Client: The target is a bacterial ferredoxin, with this sequence: MAMVVTEPCFGCKFTDCVVVCPTECFHEGESMLFINPDECIDCGACVPECPVSAIFYEGDVPAAWKGYVELNREMAPVCPPIRERKAPLPERERLPDETGGGDRMNGR

The starting binder is an antibody Fv: VH: EVQLQQSGAELVRPGALVKLSCKASGFTITGYLIHWVKQRPEQGLEWIGWIKPSSGYTIYDPRFRGKASITADTSSNTAYLQLSSLTSEDAAVYYCATLGLGLFGPTDYWGQGTTLTVSA VL: DIQMTQSPSSLFASLGGKVTITCKASQDTQNFLAWFQHKPGKGPRLLIHYTNRLQPGIPSRFSGSGSGRDYSFSISNLEPEDIATYYCLQAYEGYTFGGGTKLEIK

This is the structural model for those sequences.
Amino acid sequence: MAMVVTEPCFGCKFTDCVVVCPTECFHEGESMLFINPDECIDCGACVPECPVSAIFYEGDVPAAWKGYVELNREMAPVCPPIRERKAPLPERERLPDETGGGDRMNGR
Amino acid sequence: EVQLQQSGAELVRPGALVKLSCKASGFTITGYLIHWVKQRPEQGLEWIGWIKPSSGYTIYDPRFRGKASITADTSSNTAYLQLSSLTSEDAAVYYCATLGLGLFGPTDYWGQGTTLTVSA
Amino acid sequence: DIQMTQSPSSLFASLGGKVTITCKASQDTQNFLAWFQHKPGKGPRLLIHYTNRLQPGIPSRFSGSGSGRDYSFSISNLEPEDIATYYCLQAYEGYTFGGGTKLEIK
């Protein structure tokens, strides 16, 4: 069981959660962060730190966002770790207003 | 144009097994979850499950565990729904879809449906 | 498992008018509630997700609202192409469709 970064992080990448993680299990993708489930200890400290409420305990992930459980598992090992707070993504890259959804589940 | 193209109508015997197909054109299924939905005339819509084709990971509604098996073949850009031990309760129209609930942008693609008839 | 009660089961309405359809969940769905349009011979079409987020290309005369267990869907300025069956779908814990509402326009 692990915490999972879900849809609200996509296109935002607020990194407030990163600094409170005791195992430093966050990894940085181009459009969102990912938690490595093998490194996470289920402490939950990151949950209240996310300004867009993107982080859930795996058992609490809404059905609509269950695909993010697998996405975090797949992407975390292939993305660089992130241990420090960074600026979020520019607003123009958040929530594209007319895309067809494209390859979203591939962690674009 | 984006579309999901489903296999044609099936007439099968009770106790048999059937495999329905859902081929994507205009996009690659590895970027989506592919859902299957059952429609019976008097009971409306029921969600069966989804597959993440890139990994093969699946989730099913508990009512369909042991009945349904969802697979995907990324090389042919096709998802499949296999139904086993068919009974009259399985006679329905079956849809595949991307849904896109809670994803950014529009990803709502649906197949045309496949009618499954189970002969007495 | 979350049960969805959709009302009414059928409606008659006039062109240019407004209709409202409701769905009540057996437990809080945290706004993970979608609305679909379904016409015979075609697959369903997603209109609204996450309670009130209109899909691209869907006219603004379609709207949704609600929270917790109680959700509503409205169509204003009804047009002939709106003849369809409408379904809600909760996607918070599993996926559960409402029973559907058949809309007829006179």
């Amino acid at each position: 069981m692990a915490m999972v970064v879900t849809e609200p992080c996509f296109g935002c990448k607020f990194t407030d959660c990163v600094v409170v993680c005791p195992t430093e299990c966050f990894h940085e993708g181009e459009s969102m962060l990912f938690i490595n489930p093998d490194e996470c200890i289920d402490c939950g400290a990151c949950v209240p730190e996310c300004p867009v409420s993107a982080i859930f305990y795996e058992g609490d992930v809404p059905a609509a966002w269950k695909g993010y459980v697998e996405l975090n598992r797949e992407m975390a090992p292939v993305c660089p770790p992130i241990r420090e707070r960074k600026a979020p993504l520019p607003e123009r890259e958040r929530l594209p207003d007319e895309t067809g959804g494209g390859d979203r589940m591939n962690g674009r | 144009e984006v579309q999901l193209q489903q296999s044609g109508a099936e007439l099968v015997r009770p106790g048999a097994l059937v495999k329905l197909s859902c081929k994507a054109s205009g996009f690659t299924i590895t970027g989506y979850l592919i859902h299957w939905v059952k429609q019976r005339p008097e009971q409306g819509l029921e969600w069966i499950g989804w597959i993440k084709p890139s990994s093969g990971y699946t989730i099913y509604d508990p009512r369909f565990r042991g009945k349904a098996s969802i697979t995907a073949d990324t090389s042919s850009n096709t998802a499949y729904l296999q139904l086993s031990s068919l009974t009259s309760e399985d006679a329905a129209v079956y849809y595949c879809a991307t849904l896109g609930l809670g994803l950014f942008g529009p990803t709502d693609y649906w197949g045309q449906g496949t009618t499954l008839t189970v002969s007495a | 498992d979350i049960q969805m009660t959709q009302s009414p089961s059928s409606l008659f309405a006039s062109l240019g008018g407004k209709v409202t359809i409701t769905c009540k969940a057996s437990q809080d769905t945290q706004n993970f509630l979608a609305w679909f349009q379904h016409k015979p011979g075609k697959g369903p079409r997603l209109l609204i997700h996450y309670t009130n987020r209109l899909q691209p290309g869907i006219p603004s005369r379609f709207s949704g609202s609600g929270s917790g267990r109680d959700y509503s869907f409205s169509i204003s300025n009804l047009e002939p192409e709106d003849i369809a069956t409408y379904y809600c779908l909760q996607a918070y814990e599993g996926y559960t469709f409402g029973g559907g509402t058949k809309l007829e326009i006179k």

How does it sit?

Consultant: Mainly against a helical stretch of the target. Light CDR-L3 hydrogen bonds to the backbone of target Ala63 and Ala64, heavy CDR-H2 covers Lys66, Glu70 and Glu74, and heavy CDR-H3 reaches Glu7, Phe10, Tyr68 and Arg104. Numbering is sequential along each chain. All structures and outcomes here are computed predictions, not measurements.

Client: The first step is heavy Y32F, in CDR-H1. The tyrosine has no consistent contact with the target.

Consultant: Predicted binding is weaker, and no reliable pose emerges. The contacts don't explain why the hydroxyl would matter. The start remains the reference, the design each step builds on and is compared with.

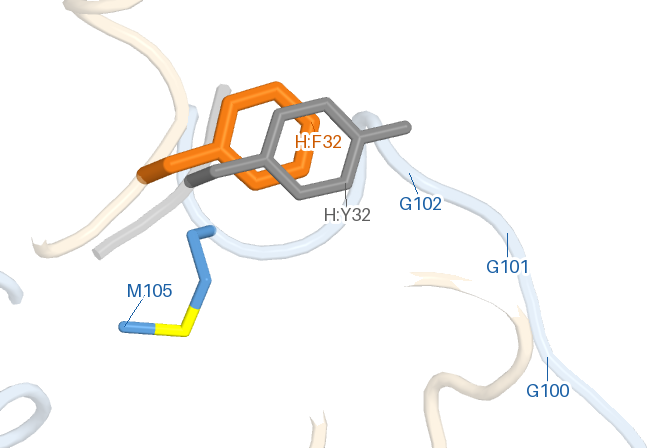
Heavy Y32F near target Gly100, Gly101, Gly102 and Met105, with the old side chain gray, the new one orange and target residues blue. Here and below, any dashes link polar atoms that lie close in one sampled model; the text follows the consensus of the predictions, so the two can differ.

Client: What about heavy Y32L/W50M/S54M? Besides changing Tyr32, it replaces Trp50, which rests on target Lys66, and Ser54, which grazes Glu74.

Consultant: Predicted affinity is lower, again with an uncertain pose. Losing the broad ring against the lysine may hurt, but no single substitution can be blamed.

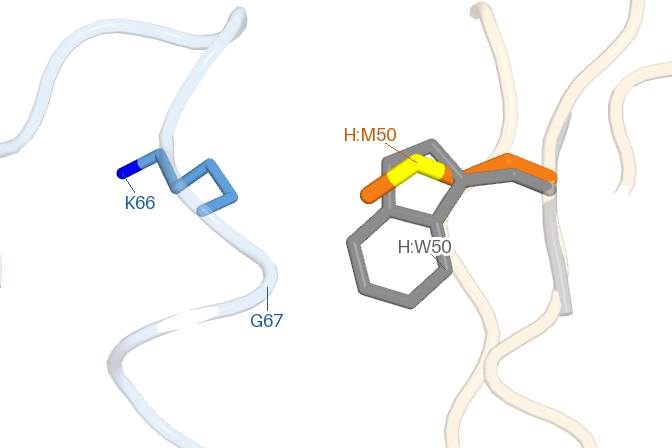
Heavy W50M beside target Lys66 and Gly67, with the variant laid onto the earlier pose.

Client: And light Y50Q, in CDR-L2? That tyrosine makes no lasting target contact.

Consultant: Predicted binding is stronger, so this becomes the reference. The glutamine just brushes target Trp65. A slimmer polar side chain may fit better there, though so faint a contact explains little.

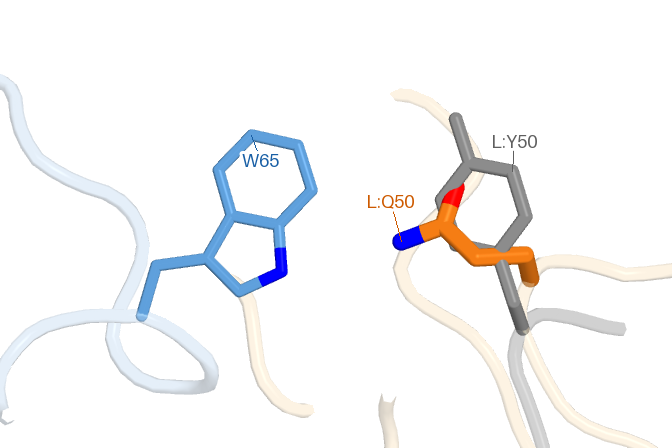
Light Y50Q beside target Trp65.

Client: Heavy Lys52, in CDR-H2, lies against target Glu70 and forms a salt bridge with Glu74. What does K52R do?

Consultant: It gives higher predicted affinity and is carried forward. Arginine pairs with both glutamates and reaches target Met105, while heavy Ser55 gains a hydrogen bond to Glu70. Its broad, charged tip probably suits acids lying one helical turn apart.

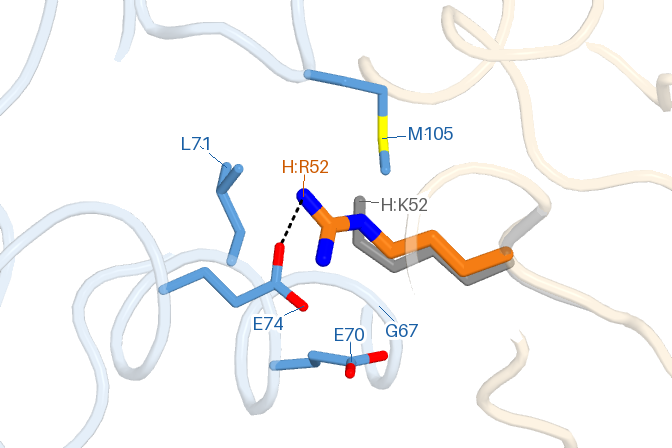
Heavy K52R among target Gly67, Glu70, Leu71, Glu74 and Met105.

Client: How about heavy G102L, in CDR-H3? The glycine only skims target Glu7.

Consultant: Predicted binding is much weaker, with no dependable pose. In this version of the loop, leucine may lack room or restrict a bend that glycine allows.

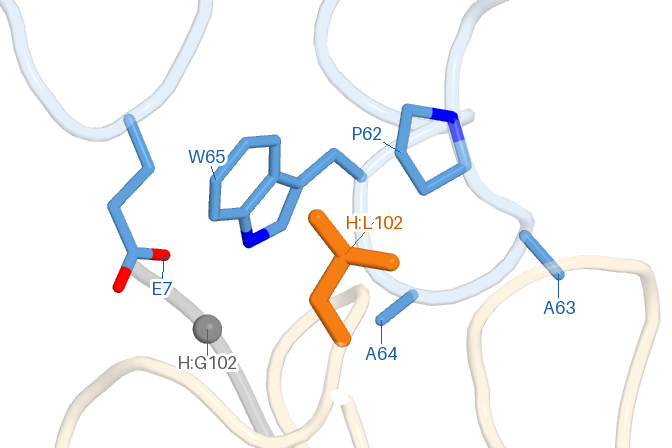
Heavy G102L near target Glu7 and Pro62 through Trp65, with the variant laid onto the earlier pose.

Client: Next is heavy S54N/Y57F with light Y92F. Heavy Ser54 grazes target Glu74 and heavy Tyr57 rests on Glu70. Light Tyr92 lies on Pro62 and bonds backbone to backbone with Ala63.

Consultant: Predicted affinity rises, making this the new reference. Heavy Asn54 sits more fully against Glu74, and both phenylalanines keep the tyrosines' contacts, although heavy Arg52 loses its salt bridge to Glu70. Asparagine's longer reach may help, but the credit belongs to the set.

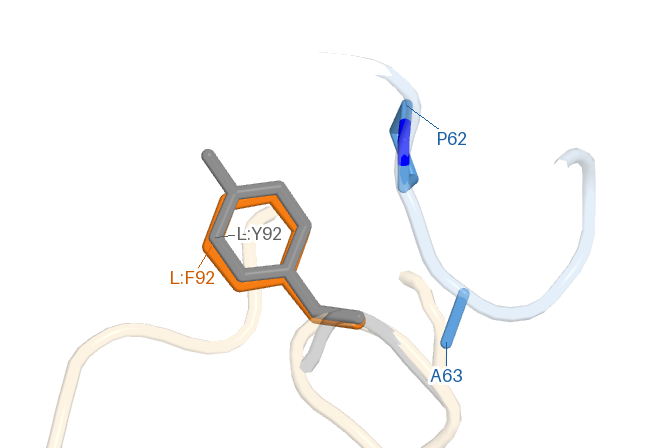
Light Y92F beside target Pro62 and Ala63.

Client: What about heavy F57Y with light F32Y/G94S? Heavy Phe57 rests on target Glu70, light Phe32 in CDR-L1 covers Pro62, Ala64 and Trp65, and light Gly94 brushes Ala63.

Consultant: Predicted affinity is far lower. Light Tyr32 keeps only Pro62, while the other positions touch what they did before. An added hydroxyl may fit poorly in that nonpolar patch, though this step doesn't isolate it.

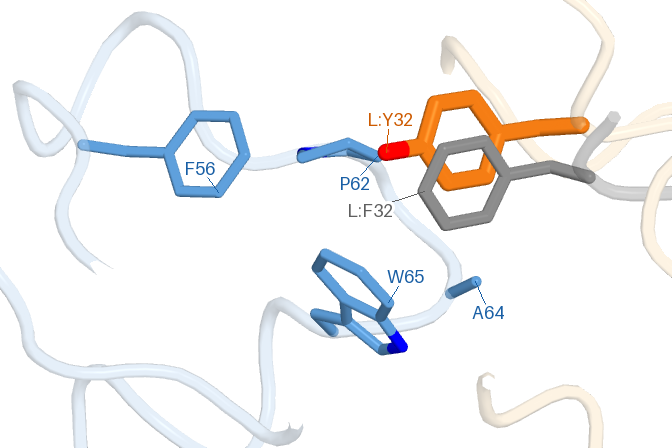
Light F32Y near target Phe56, Pro62, Ala64 and Trp65.

Client: Consider heavy F104L with light F32H/R53K. In the reference, heavy Phe104 lies against target Gly67, Tyr68, Leu71 and Met105. Light Phe32 covers the same patch as before, and light Arg53 forms a salt bridge with Glu98.

Consultant: The combination weakens predicted binding. Heavy Leu104 touches only Tyr68 and Arg104, light His32 gives up Ala64, and light Lys53 has no stable contact. Heavy Leu103 also leaves Tyr68. Reduced nonpolar coverage and the lost charge pair are both plausible causes.

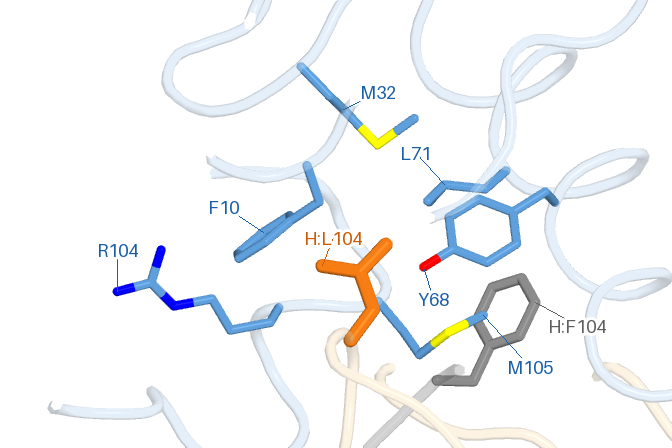
Heavy F104L near target Phe10, Met32, Tyr68, Leu71, Arg104 and Met105, with the old binder laid onto the new pose.

Client: And heavy G102L/G105S with light Q50Y? Heavy Gly102 skims target Glu7 and Tyr68, heavy Gly105 has no regular contact, and light Gln50 brushes Trp65.

Consultant: Predicted affinity is about the same, so the reference stands. The pose shifts: heavy Leu102 settles against Trp65 and Tyr68, and heavy Leu103 trades Tyr68 for Glu7. Heavy Ser105 and light Tyr50 make no consistent contact. Leucine can therefore fit at heavy 102 in another context, perhaps because the loop sits differently.

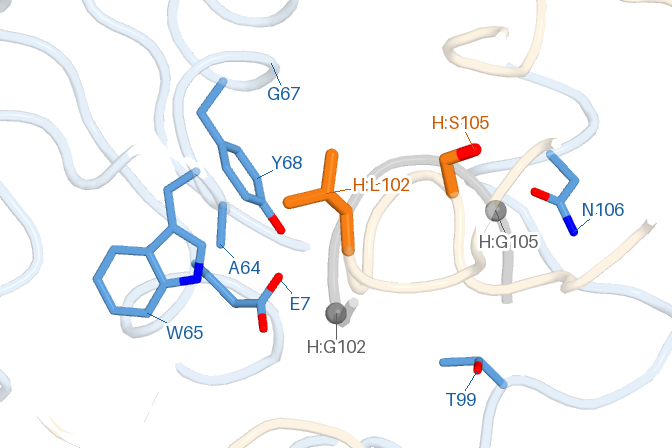
Heavy G102L/G105S near target Glu7, Ala64, Trp65, Gly67, Tyr68, Thr99 and Asn106.

Client: Heavy Arg52 contacts target Glu70 and Met105 and pairs with Glu74. What happens with R52Y?

Consultant: Predicted binding becomes much weaker, and the pose is unresolved. A neutral ring cannot form the salt bridge, which likely leaves the acidic patch without its partner.

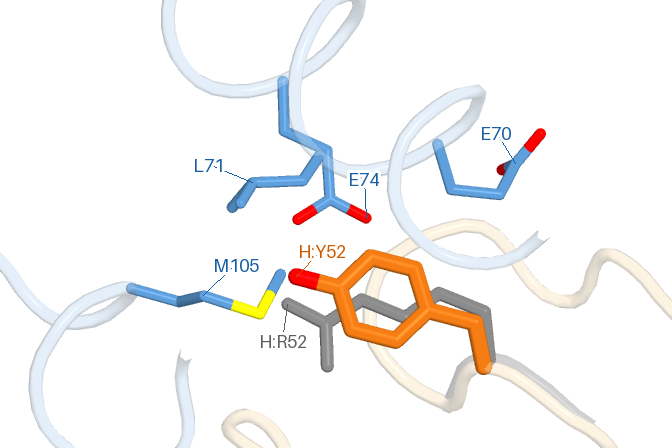
Heavy R52Y near target Glu70, Leu71, Glu74 and Met105, with the variant laid onto the earlier pose.

Client: What about heavy W50F? The tryptophan spans target Lys66 and Gly67.

Consultant: That lowers predicted affinity. The pose moves, and phenylalanine holds only Lys66. Glycine leaves the helix surface exposed, and tryptophan's larger ring probably covers it better.

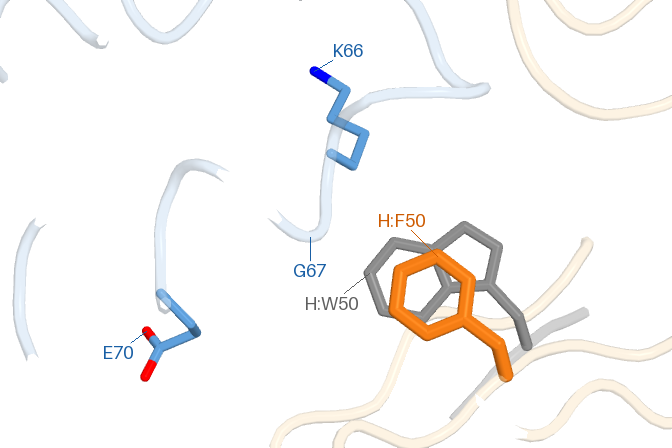
Heavy W50F beside target Lys66, Gly67 and Glu70.

Client: Then heavy L101N, in CDR-H3, where the leucine lightly touches target Ala64?

Consultant: Binding is predicted to be weaker. Asparagine makes no sustained contact. Leucine may offer a little nonpolar cover or support the loop, but the contacts say little.

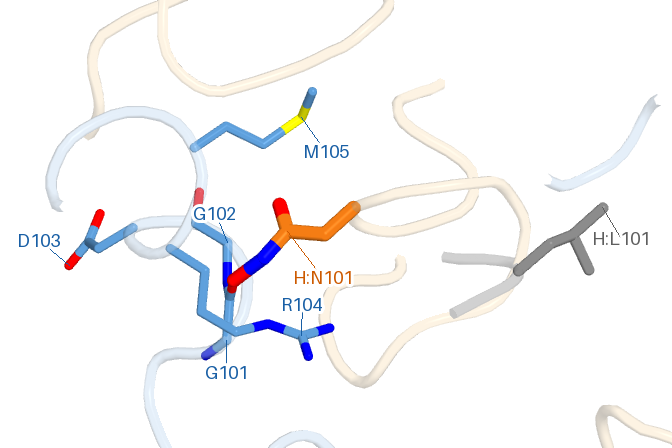
Heavy L101N near target Gly101 through Met105, with the old binder laid onto the new pose.

Client: Light Tyr95, in CDR-L3, lies against target Ala63 and hydrogen bonds to its backbone. How does Y95P fare?

Consultant: Predicted affinity drops sharply, and no pose can be trusted. Proline offers neither the aromatic face nor a hydrogen bond donor, and it may also distort the loop.

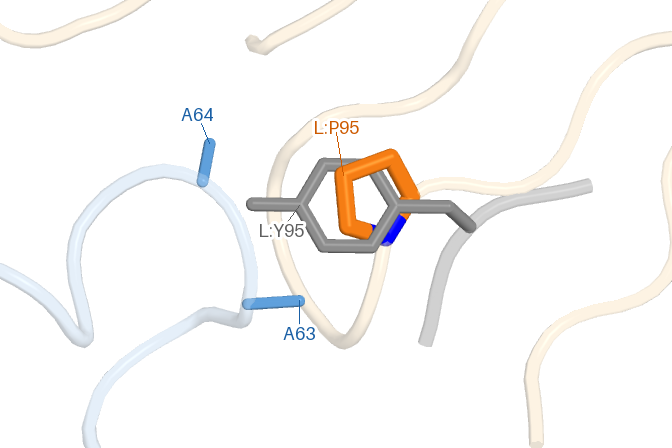
Light Y95P near target Ala63 and Ala64, with the variant laid onto the earlier pose.

Client: What about heavy R52K in the present reference, replacing the arginine that meets target Glu70, Glu74 and Met105?

Consultant: Predicted binding is far weaker. Lysine still touches Glu70 and pairs with Glu74, but the Met105 contact disappears, as does heavy Ser55's hydrogen bond to Glu70. Charge alone seems insufficient, and arginine's shape and reach probably matter too.

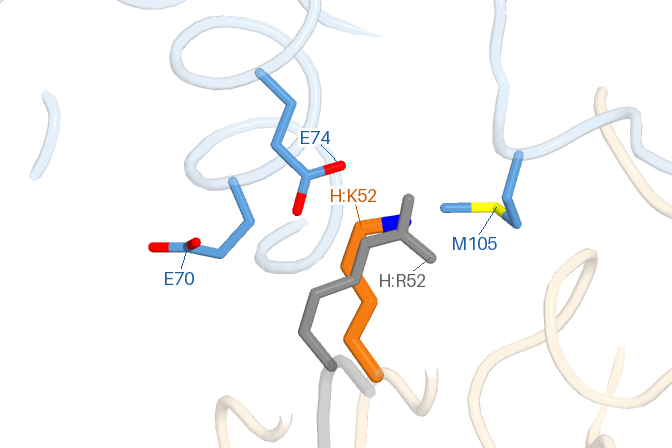
Heavy R52K beside target Glu70, Glu74 and Met105.

Client: And heavy F57E, replacing the ring on target Glu70?

Consultant: The predicted affinity is much lower. The new glutamate finds no steady partner, and the pose shifts. Heavy Leu101 gains contact with Ala64, but heavy Trp50 leaves Lys66 and Gly67, and heavy Arg52 loses its Glu74 salt bridge. Repulsion from Glu70 and loss of the ring probably both contribute.

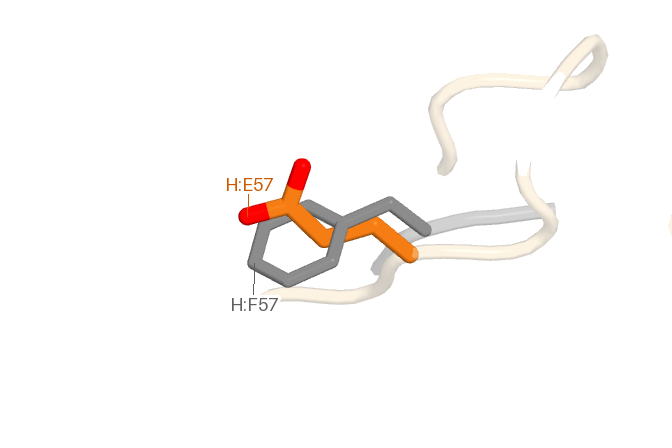
Heavy F57E, with the old binder laid onto the new pose and no target residue close enough to draw.

Client: Heavy Pro106, in CDR-H3, grazes target Thr99, Gly102 and Asp103. What does P106E do?

Consultant: Predicted binding is essentially unchanged, and it isn't kept. Glutamate presses against target Gly102 and Asp103 and hydrogen bonds to the Asp103 backbone. It also brings like charges together, which may cancel the benefit.

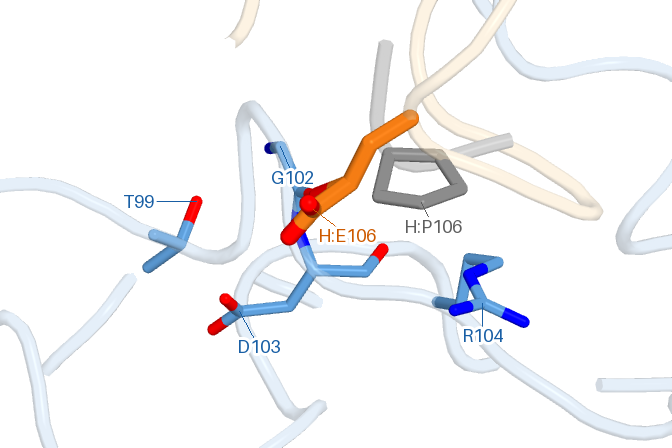
Heavy P106E beside target Thr99, Gly102, Asp103 and Arg104.

Client: What about heavy F57Y by itself, at the ring resting on target Glu70?

Consultant: Predicted affinity stays level, so phenylalanine remains. Tyrosine makes the same contact, and its hydroxyl seems immaterial. That suggests the gain from heavy S54N/Y57F with light Y92F came from the other substitutions, and points to light F32Y/G94S for the loss when F57Y accompanied them.

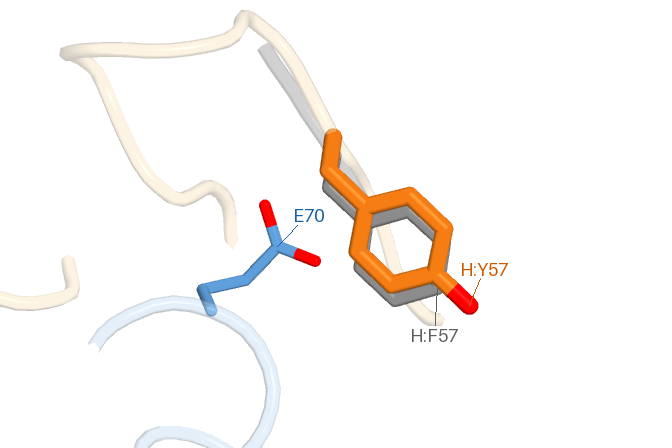
Heavy F57Y beside target Glu70.

Client: And light Y95R, replacing the tyrosine that covers target Ala63 and bonds to its backbone?

Consultant: Predicted binding is greatly weakened, with no convincing pose. Arginine can donate hydrogen bonds, so together with the proline result, this suggests the site needs tyrosine's ring and the way it positions the hydroxyl.

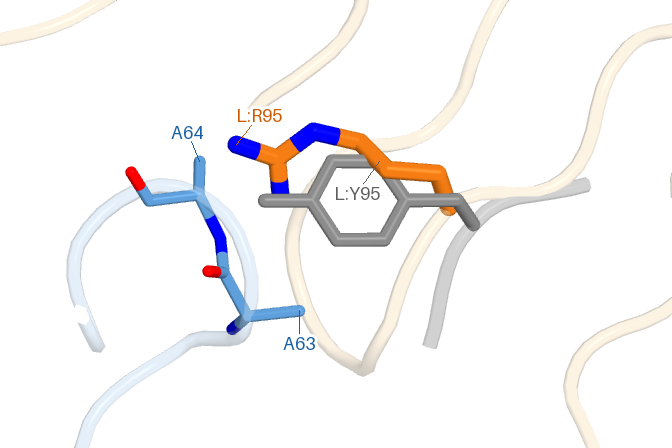
Light Y95R near target Ala63 and Ala64, with the variant laid onto the earlier pose.

Client: Which design comes out best overall?

Consultant: The one carrying heavy K52R/S54N/Y57F and light Y50Q/Y92F. Its predicted binding is much stronger than the start's, and confidence in the modelled interface is moderate. Its sequence is: VH: EVQLQQSGAELVRPGALVKLSCKASGFTITGYLIHWVKQRPEQGLEWIGWIRPNSGFTIYDPRFRGKASITADTSSNTAYLQLSSLTSEDAAVYYCATLGLGLFGPTDYWGQGTTLTVSA VL: DIQMTQSPSSLFASLGGKVTITCKASQDTQNFLAWFQHKPGKGPRLLIHQTNRLQPGIPSRFSGSGSGRDYSFSISNLEPEDIATYYCLQAFEGYTFGGGTKLEIK

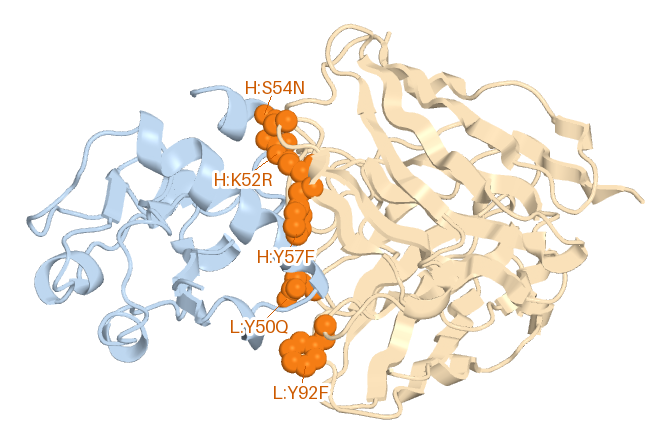
The whole final complex, with the target pale blue, the binder pale orange and side chains that differ from the start as orange spheres.

Client: So what does this target want from a binder?

Consultant: The predictions favor a close fit along the target's Pro62 to Glu74 stretch. At the acidic end, they favor arginine at heavy 52, pairing with Glu74 and reaching Met105, with heavy Ser55 bonding to Glu70 and either phenylalanine or tyrosine at heavy 57. In the middle, they favor tryptophan at heavy 50 over Lys66 and Gly67. At the other end, they favor tyrosine at light 95, alongside the backbone bonds from light 91 and 92.

Glutamine at light 50, tyrosine at heavy 32 and leucine at heavy 101 are also preferred, for less clear reasons. Asparagine at heavy 54, phenylalanine at heavy 104, light 32 and light 92, and arginine at light 53 have support only from combined substitutions.

The predictions argue against lysine or tyrosine at heavy 52, an acid facing target Glu70, a smaller side chain at heavy 50, proline or arginine at light 95, and leucine introduced alone at heavy 102.